The target is a DUF86 domain-containing protein from Sphingomonas.

Target sequence: MTDTEVFIGRTLARCRRVAAGAEELVPLLAGVMPFGGEDLAALNLMQRTAATAFLKRFEQLQDLIARAVRAIAGWTGVDAGSMTHRDIGDWLEKHALVSDAESWMVAVRLRNRLVHEYPIEEQEQVRRLNESWATMPLLRTITDNLGAYAEGKGLPS

Starting binder sequence: DDDDDEEFLEELEELEESEFLDEAFKLWLKAFIASWKRYLKKLRKAGDDPEARESLREFKLNLKHSIKNYLRSVVDARLQ

Backbone model:
């Protein structure tokens, strides 16, 4: 098994673990989502902790999926080192792993907002949480699709 | 529009009653139906307030992307 194949298998396993971690938080958040307040401070401590963890899980999963796609594309011989997120979205669409590249770009734009500095207005963090809540199942679906794709290619999945 | 949003709720509720969904997606779907109902309640309360409607549109679009991709994945898997 090559170093690239080992990396693919480990990265896909990490995707599944982060997705499962996000799913564990669903019962804690489902009763208040989408959150209608102007500040997450209005949530109780357990909910605020779960919301912070959920945002982190979203960021991590989006990053891991991008790494997995670049590694798999590279394994097939594509020059993956230069793949932009648009290229990743196109690749996912080409292989029927998303309905269209725009689905991926939705997650990318949201992730980019999450990694920027702490928002000046509290309402932005509320919007980030609500949008991540709505988008997390897309990332889980992509994770499952990548696992099936890798398995069909004889890769570690 | 608002009629399209009500129709989408009906589609989600019909999907929840199906027996082909995996356990992880059933968890998400149940949460989504509750979320969509709260979204519709907020939309009705907002009336013609463009700022309130705009704040909910990204949530709606993201959710529709998630559902569409899941359903397509299920269909593709069953056709193989």
């Amino acid at each position: 098994m090559t170093d690239t194949e080992v990396f693919i298998g480990r990265t896909l396993a990490r995707c599944r673990r982060v997705a499962a971690g996000a799913e564990e938080l669903v019962p804690l958040l489902a009763g208040v989502m989408p959150f209608g307040g102007e500040d997450l401070a209005a949530l109780n401590l357990m909910q605020r902790t779960a919301a912070t963890a959920f945002l982190k899980r979203f960021e991590q999963l989006q990053d891991l999926i991008a790494r997995a796609v670049r590694a798999i594309a590279g394994w097939t011989g594509v020059d993956a080192g230069s793949m932009t997120h648009r290229d990743i979205g196109d690749w996912l669409e080409k292989h029927a792993l998303v309905s269209d590249a725009e689905s991926w770009m939705v997650a990318v734009r949201l992730r980019n907002r999450l990694v920027h500095e702490y928002p000046i207005e509290e309402q932005e963090q509320v919007r980030r949480l609500n949008e991540s809540w709505a988008t997390m199942p897309l990332l889980r679906t992509i994770t499952d699709n990548l696992g099936a794709y890798a398995e069909g290619k004889g890769l570690p999945s | 529009d608002d009629d399209d949003d009500e129709e989408f709720l009906e589609e989600l509720e019909e999907l929840e009653e199906s027996e082909f969904l995996d356990e992880a997606f059933k968890l998400w779907l149940k949460a989504f139906i509750a979320s969509w109902k709260r979204y519709l309640k907020k939309l009705r309360k907002a009336g013609d307030d463009p700022e309130a409607r705009e704040s909910l549109r990204e949530f709606k679009l993201n959710l529709k992307h998630s559902i569409k991709n899941y359903l397509r994945s299920v269909v593709d898997a069953r056709l193989q």

All structures and binding effects described here come from computation rather than measurement.

## Trial 1: K42Y

The first swap is K42Y, in the binder's second helix, and the modelled interface improves. Lys42 only grazes the target's Gly36, whereas tyrosine lies against the target loop from Pro34 to Gly36 and hydrogen-bonds to the backbone of Pro34 and Gly36. A flat ring with a polar tip plausibly suits this exposed backbone better than a flexible lysine does. This design becomes the baseline, the best so far, on which the next trial is built.

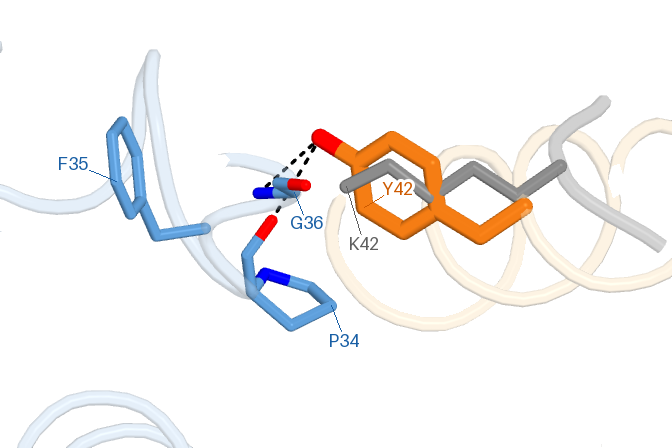
K42Y beside target Pro34, Phe35 and Gly36, with the old side chain in gray, the new one in orange and target residues in blue. Here and below, any dashes link polar atoms that lie close in one sampled model; the text follows the consensus of the predictions, so the two can differ.

## Trial 2: L63M

With L63M, in the binder's third helix, predicted binding is improved. Leucine and methionine both rest against the target's Ala134, so the contacts at this position do not explain the gain. Small adjustments elsewhere may contribute, as binder Leu27 reaches target Glu23 and binder Phe32 reaches Ala134. Met63 joins the baseline.

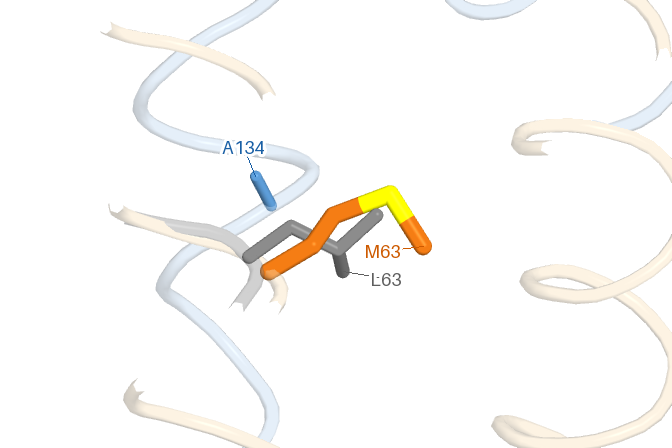
L63M next to target Ala134.

## Trial 3: S55E and N62L

Combining S55E and N62L in the third helix gives a design that underperforms in silico by a wide margin. Glu55 merely brushes the target's Gln123 and Arg127. Leu62 gives up asparagine's hydrogen bonds to target Thr135 and the Glu131 backbone in exchange for nonpolar contact with Val106, Glu131 and Ala134. The loss cannot be assigned to either swap, and neither is kept.

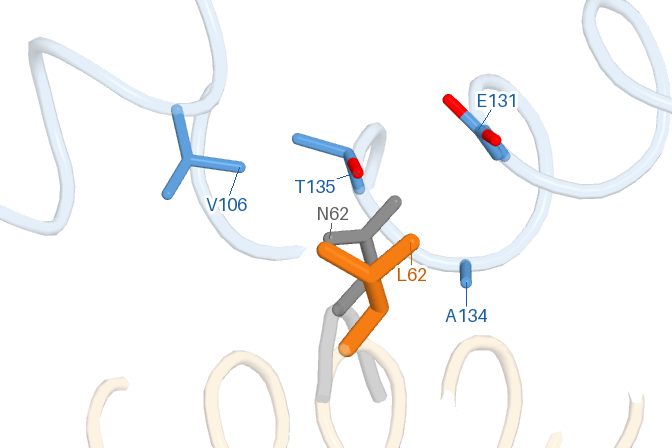
N62L among target Val106, Glu131, Ala134 and Thr135.

## Trial 4: L27I

L27I, in the second helix, leaves predicted binding essentially unchanged. Leucine touches the target's Glu23 and Val26, while isoleucine, which branches closer to the backbone, makes no lasting contact. The leucine's contacts therefore seem to contribute little. The baseline keeps Leu27.

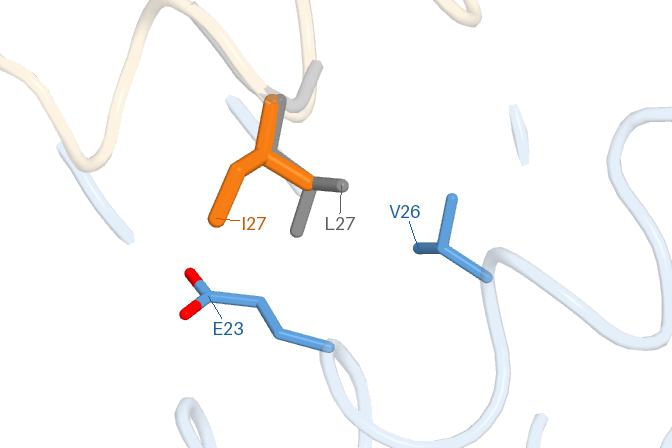
L27I near target Glu23 and Val26.

## Trial 5: A24S and N62L

A24S, in the second helix, is paired with N62L, and the design performs about as well in silico as the baseline. Ser24 forms hydrogen bonds with the target's Glu23 and Arg140, which alanine only skims. Leu62 again loses the asparagine's hydrogen bonds and now leans on target Glu131 alone. The two effects may cancel, or both may be small. Neither swap is retained.

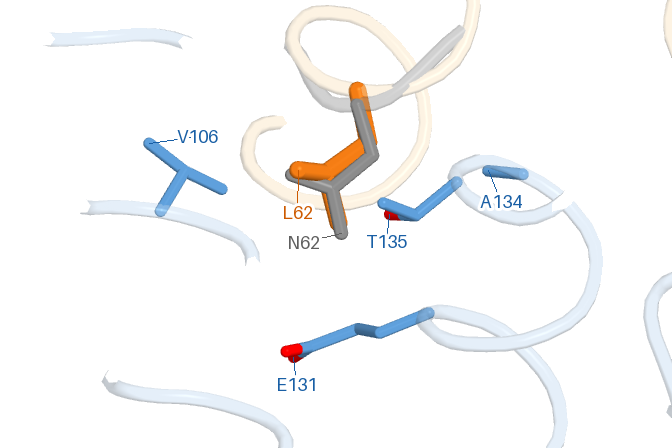
N62L, shown with target Val106, Glu131, Ala134 and Thr135.

## Trial 6: F32Y and S66D

When F32Y and S66D are made together, the modelled interface deteriorates sharply. Tyr32, in the second helix, stays against the target's Trp133 and Pro137, trading contact with Ala134 for Val26 and a hydrogen bond to the Trp133 backbone. Asp66, in the third helix, loses serine's hydrogen bonds to the target backbone and its contact with Pro137, retaining only Leu138. A carboxylate cannot donate a hydrogen bond and is costly to bury, which makes it a plausible culprit, although the swaps are not separated. Both are discarded.

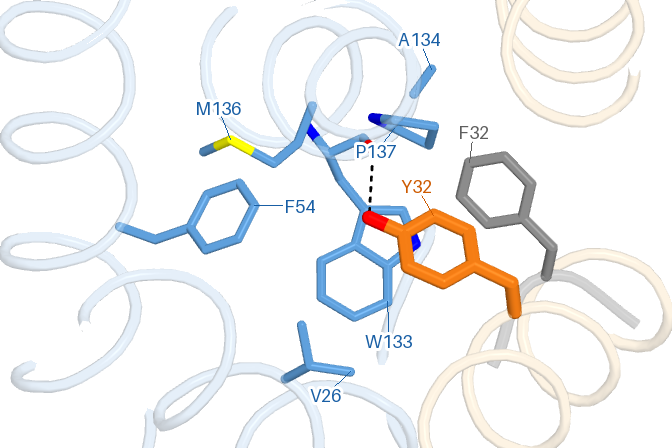
F32Y amid target Val26, Trp133, Ala134 and Pro137.

## Trial 7: F59W

F59W, in the third helix, is expected to yield a much weaker binder. Tryptophan preserves phenylalanine's contacts with the target's Pro34, Asn130 and Ala134 and adds a hydrogen bond to the Asn130 backbone. Elsewhere, however, binder Trp28 loses target Trp133 and binder Phe32 loses Ala134. The larger ring may disturb the fit of the second helix by more than its new bond can repay. Phe59 stays.

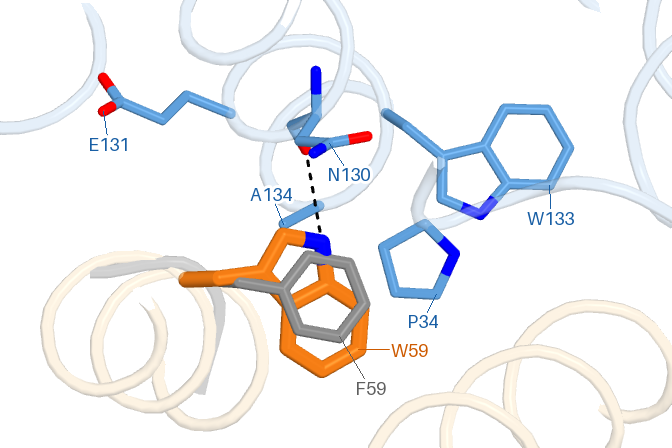
F59W between target Pro34, Asn130, Trp133 and Ala134.

## Trial 8: A52K and N62L

The design carrying A52K and N62L, both in the third helix, outperforms the baseline in silico. Neither alanine nor lysine at position 52 has lasting contact with the target. Leu62 replaces the asparagine's hydrogen bonds with nonpolar contact against target Glu131 and Ala134, while binder Phe59 gains target Trp133. Similar changes accompany N62L in trials 3 and 5 without benefit, so the contacts do not account for the improvement, and neither swap can claim it alone. Both enter the baseline.

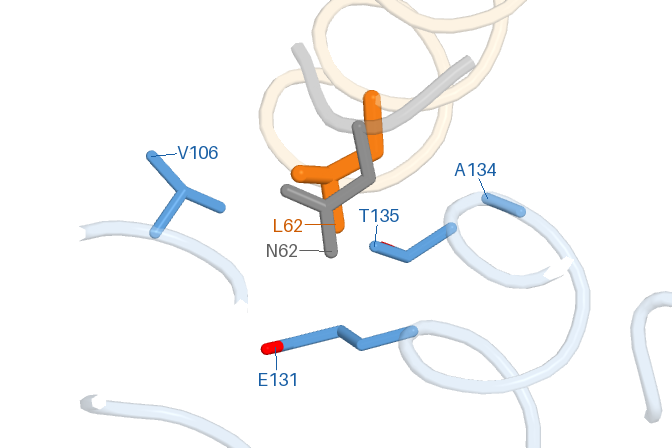
N62L facing target Val106, Glu131, Ala134 and Thr135.

## Trial 9: S66Y

After S66Y, predicted binding is greatly reduced. Serine sits against the target's Pro137 and hydrogen-bonds to the Ala134 backbone, but tyrosine does neither and hardly reaches Ala134. Binder Tyr42 and Asn69 each lose backbone bonding to the target as well. Taken with the aspartate of trial 6, this suggests a close approach between the chains that suits a small hydrogen-bond donor. Ser66 is retained.

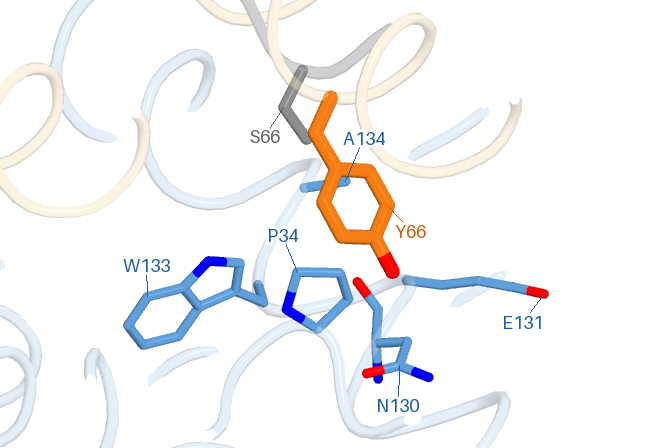
S66Y, with the old binder laid onto the new pose, near target Pro34, Asn130, Trp133 and Ala134.

## Trial 10: L27I and Y70F

L27I returns together with Y70F, in the third helix, and the modelled interface deteriorates. Ile27 again lets go of the target's Glu23 and Val26, while position 70 only grazes target Thr141 with or without its hydroxyl. Binder Trp28 and Ala31 both lose target Trp133. Since L27I alone is neutral on an earlier baseline, suspicion falls on Y70F or on the combination. Neither is carried forward.

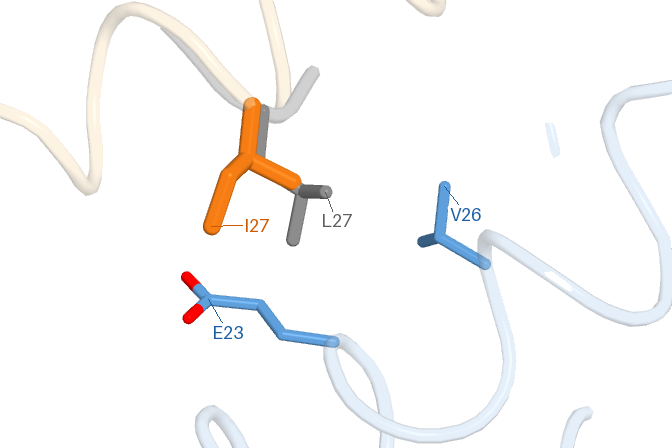
L27I opposite target Glu23 and Val26.

## Trial 11: E17Q

E17Q, in the first helix, makes no appreciable difference to predicted binding. Neither glutamate nor glutamine has sustained contact with the target, so removing the charge leaves the interface as it was. The baseline stands.

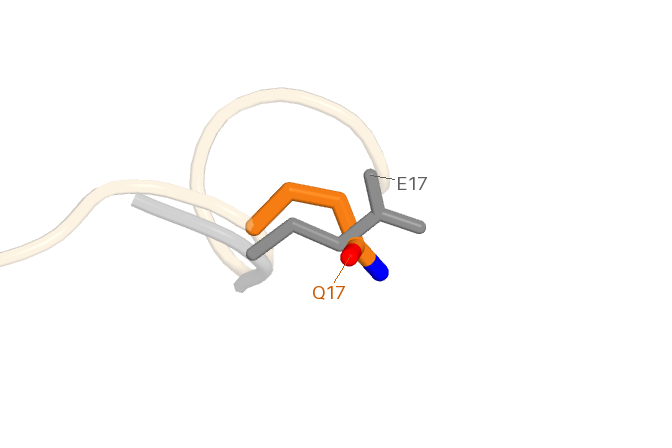
E17Q, with no target residue close enough to be drawn.

## Trial 12: F32M and Y42R

With F32M and Y42R, the design is expected to be a weaker binder. Met32 keeps the target's Pro137 but loses Trp133 and Ala134. Arg42 still touches target Gly36 and bonds to the Phe35 backbone, but gives up Pro34 and the tyrosine's hydrogen bonds. Each swap replaces a ring with a flexible chain that covers less of the target, so either could contribute. Both are dropped.

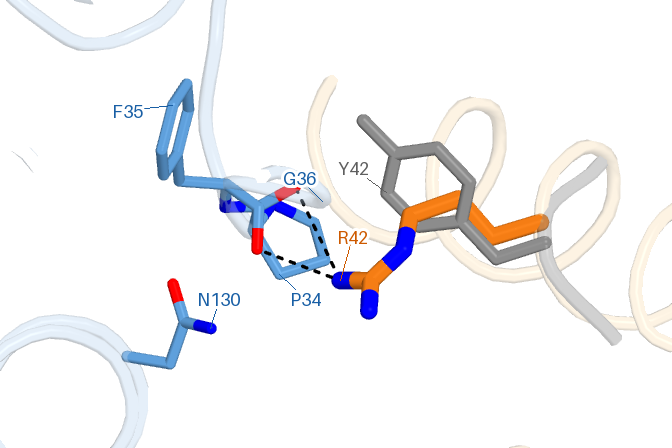
Y42R alongside target Pro34, Phe35, Gly36 and Asn130.

## Trial 13: A24Q and F32W

The pair A24Q and F32W underperforms heavily in silico. Gln24, like alanine, scarcely meets the target's Glu23 and Arg140. Trp32, despite its size, holds only target Pro137 and loses Trp133 and Ala134, and binder Asn69 loses its hydrogen bond to target Ser103. A poor fit of the larger ring is the likelier cause, though it is not tested alone. The baseline is kept.

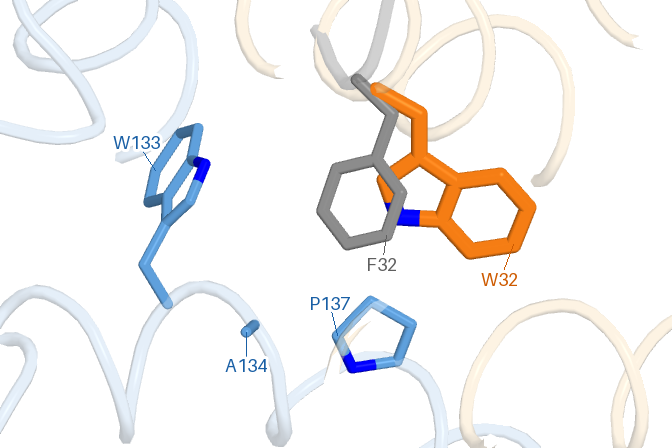
F32W by target Trp133, Ala134 and Pro137.

## Trial 14: S55E

When S55E is made on its own, predicted binding is about the same. Serine only skims the target's Arg127, whereas glutamate lies along it and forms a salt bridge. Such pairs at the rim of an interface often yield little, because water already solvates both charges well. The result also cautions against blaming Glu55 alone for trial 3, although the baseline has since changed. Ser55 remains.

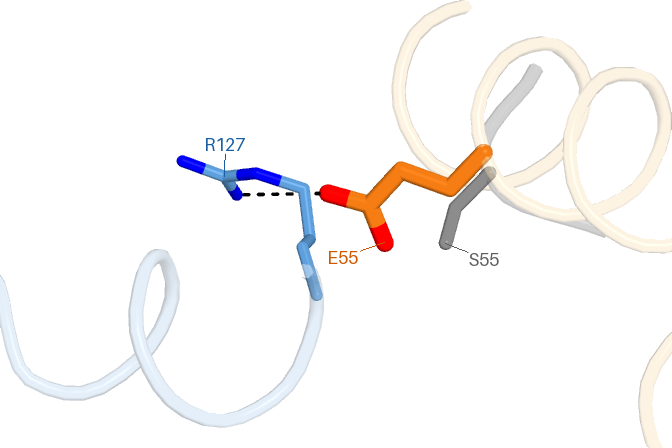
S55E with target Arg127.

## Trial 15: N69L and D76E

The modelled interface deteriorates markedly with N69L and D76E, both in the third helix. Asn69 hydrogen-bonds to the target's Ser99 and Ser103. Leucine cannot, and instead settles against Val98, Leu138 and Thr141. Glu76 loses only a marginal contact with target Ala96. The missing hydrogen bonds are the more probable cause, though this pair cannot establish it. Neither swap is adopted.

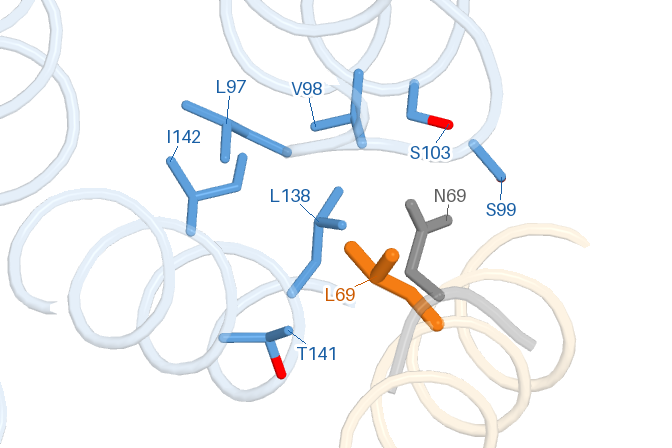
N69L surrounded by target Val98, Ser99, Ser103, Leu138 and Thr141.

## Trial 16: L27R

Predicted binding is reduced by L27R. Arginine forms a salt bridge with the target's Glu23 in place of leucine's nonpolar contacts with Glu23 and Val26. Isoleucine loses those same contacts without penalty in trial 4, so the cost more likely comes from placing a long, charged side chain beside a hydrophobic patch. Leu27 is kept.

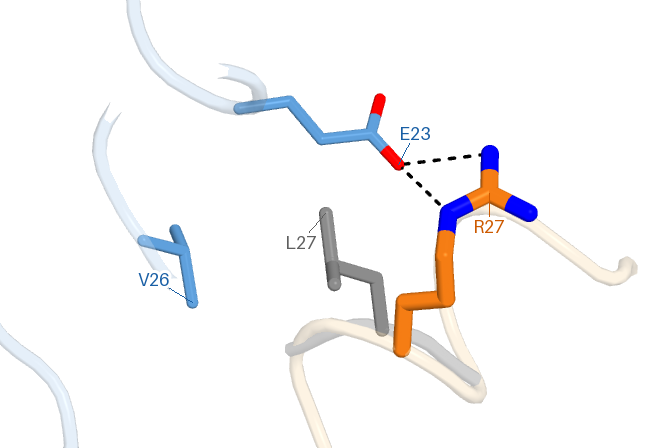
L27R beside target Glu23 and Val26.

## Trial 17: A24Y

A24Y neither outperforms nor underperforms the baseline in silico. Tyrosine reaches further than alanine, resting on the target's Arg140 and hydrogen-bonding to Thr141, but binder Trp28 loses its hydrogen bond to target Glu23. As with the serine in trial 5, extra contacts at this position bring no net gain. Ala24 stays.

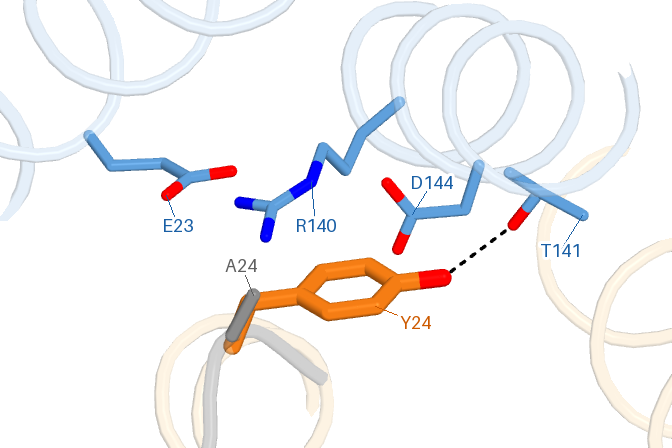
A24Y near target Glu23, Arg140, Thr141 and Asp144.

## Trial 18: N69I

The single swap N69I is expected to give a far weaker binder. Isoleucine loses the hydrogen bonds to the target's Ser99 and Ser103, and makes only glancing contact with those residues and Leu138. This supports the reading of trial 15: both hydrophobic replacements remove the amide that pairs with the serines. Asn69 is retained.

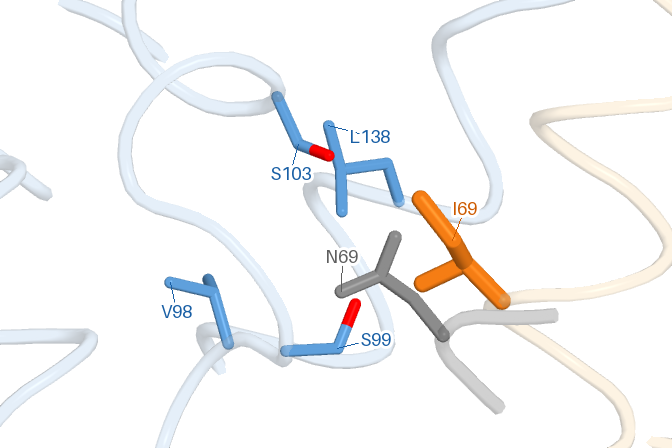
N69I across from target Val98, Ser99, Ser103 and Leu138.

## Trial 19: W28L and Y42W

W28L and Y42W, both in the second helix, together underperform in silico. Trp28 spans the target's Glu23, Val26, Phe54, Trp133, Met136 and Pro137 and hydrogen-bonds to Glu23, whereas leucine reaches only Pro137. Trp42 touches target Gly36 but loses Pro34 and the tyrosine's backbone hydrogen bonds. Both positions shed contacts, so their shares of the loss are unknown. Neither swap is kept.

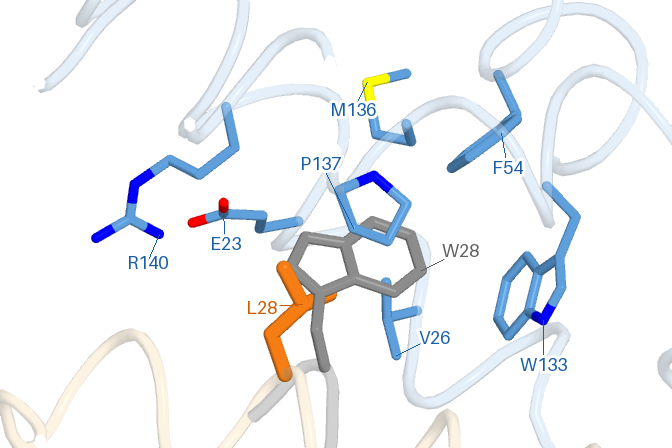
W28L against target Glu23, Val26, Phe54, Trp133, Met136 and Pro137.

## The resulting design

The best design is the baseline established in trial 8, carrying K42Y, A52K, N62L and L63M. It far outperforms the starting design in silico, and its interface is predicted with confidence.

Final binder sequence: DDDDDEEFLEELEELEESEFLDEAFKLWLKAFIASWKRYLKYLRKAGDDPEKRESLREFKLLMKHSIKNYLRSVVDARLQ

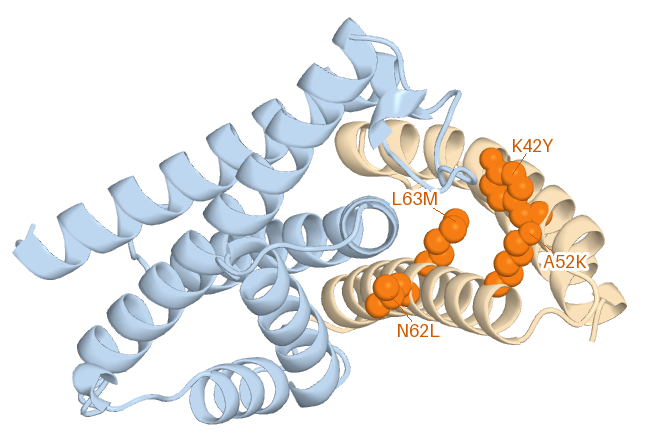
The whole final complex, with the target in pale blue, the binder in pale orange and the side chains that differ from the start as orange spheres.

## What the target favors

The predictions favor a hydrophobic core of well-matched side chains around the target's Trp133, Ala134 and Pro137. On the binder, this means a broad tryptophan at position 28 and phenylalanines at 32 and 59, although the swaps at 28 and 32 are only tested in pairs. Methionine is preferred to leucine at 63. Leu62, accompanied by Lys52, belongs to the best design, but the separate value of each is unresolved.

Around this core, the models favor neutral hydrogen-bonding side chains: Tyr42 for the backbone of the target's Pro34–Gly36 loop, a small Ser66 for the backbone of target Ala134, and Asn69 for target Ser99 and Ser103. They disfavor a larger ring at 59, bulk and probably negative charge at 66, hydrophobic residues at 69 and arginine at 27. New contacts from binder positions 24 and 55 bring no predicted gain, so the models give priority to preserving the fit of the core and the hydrogen bonds that flank it.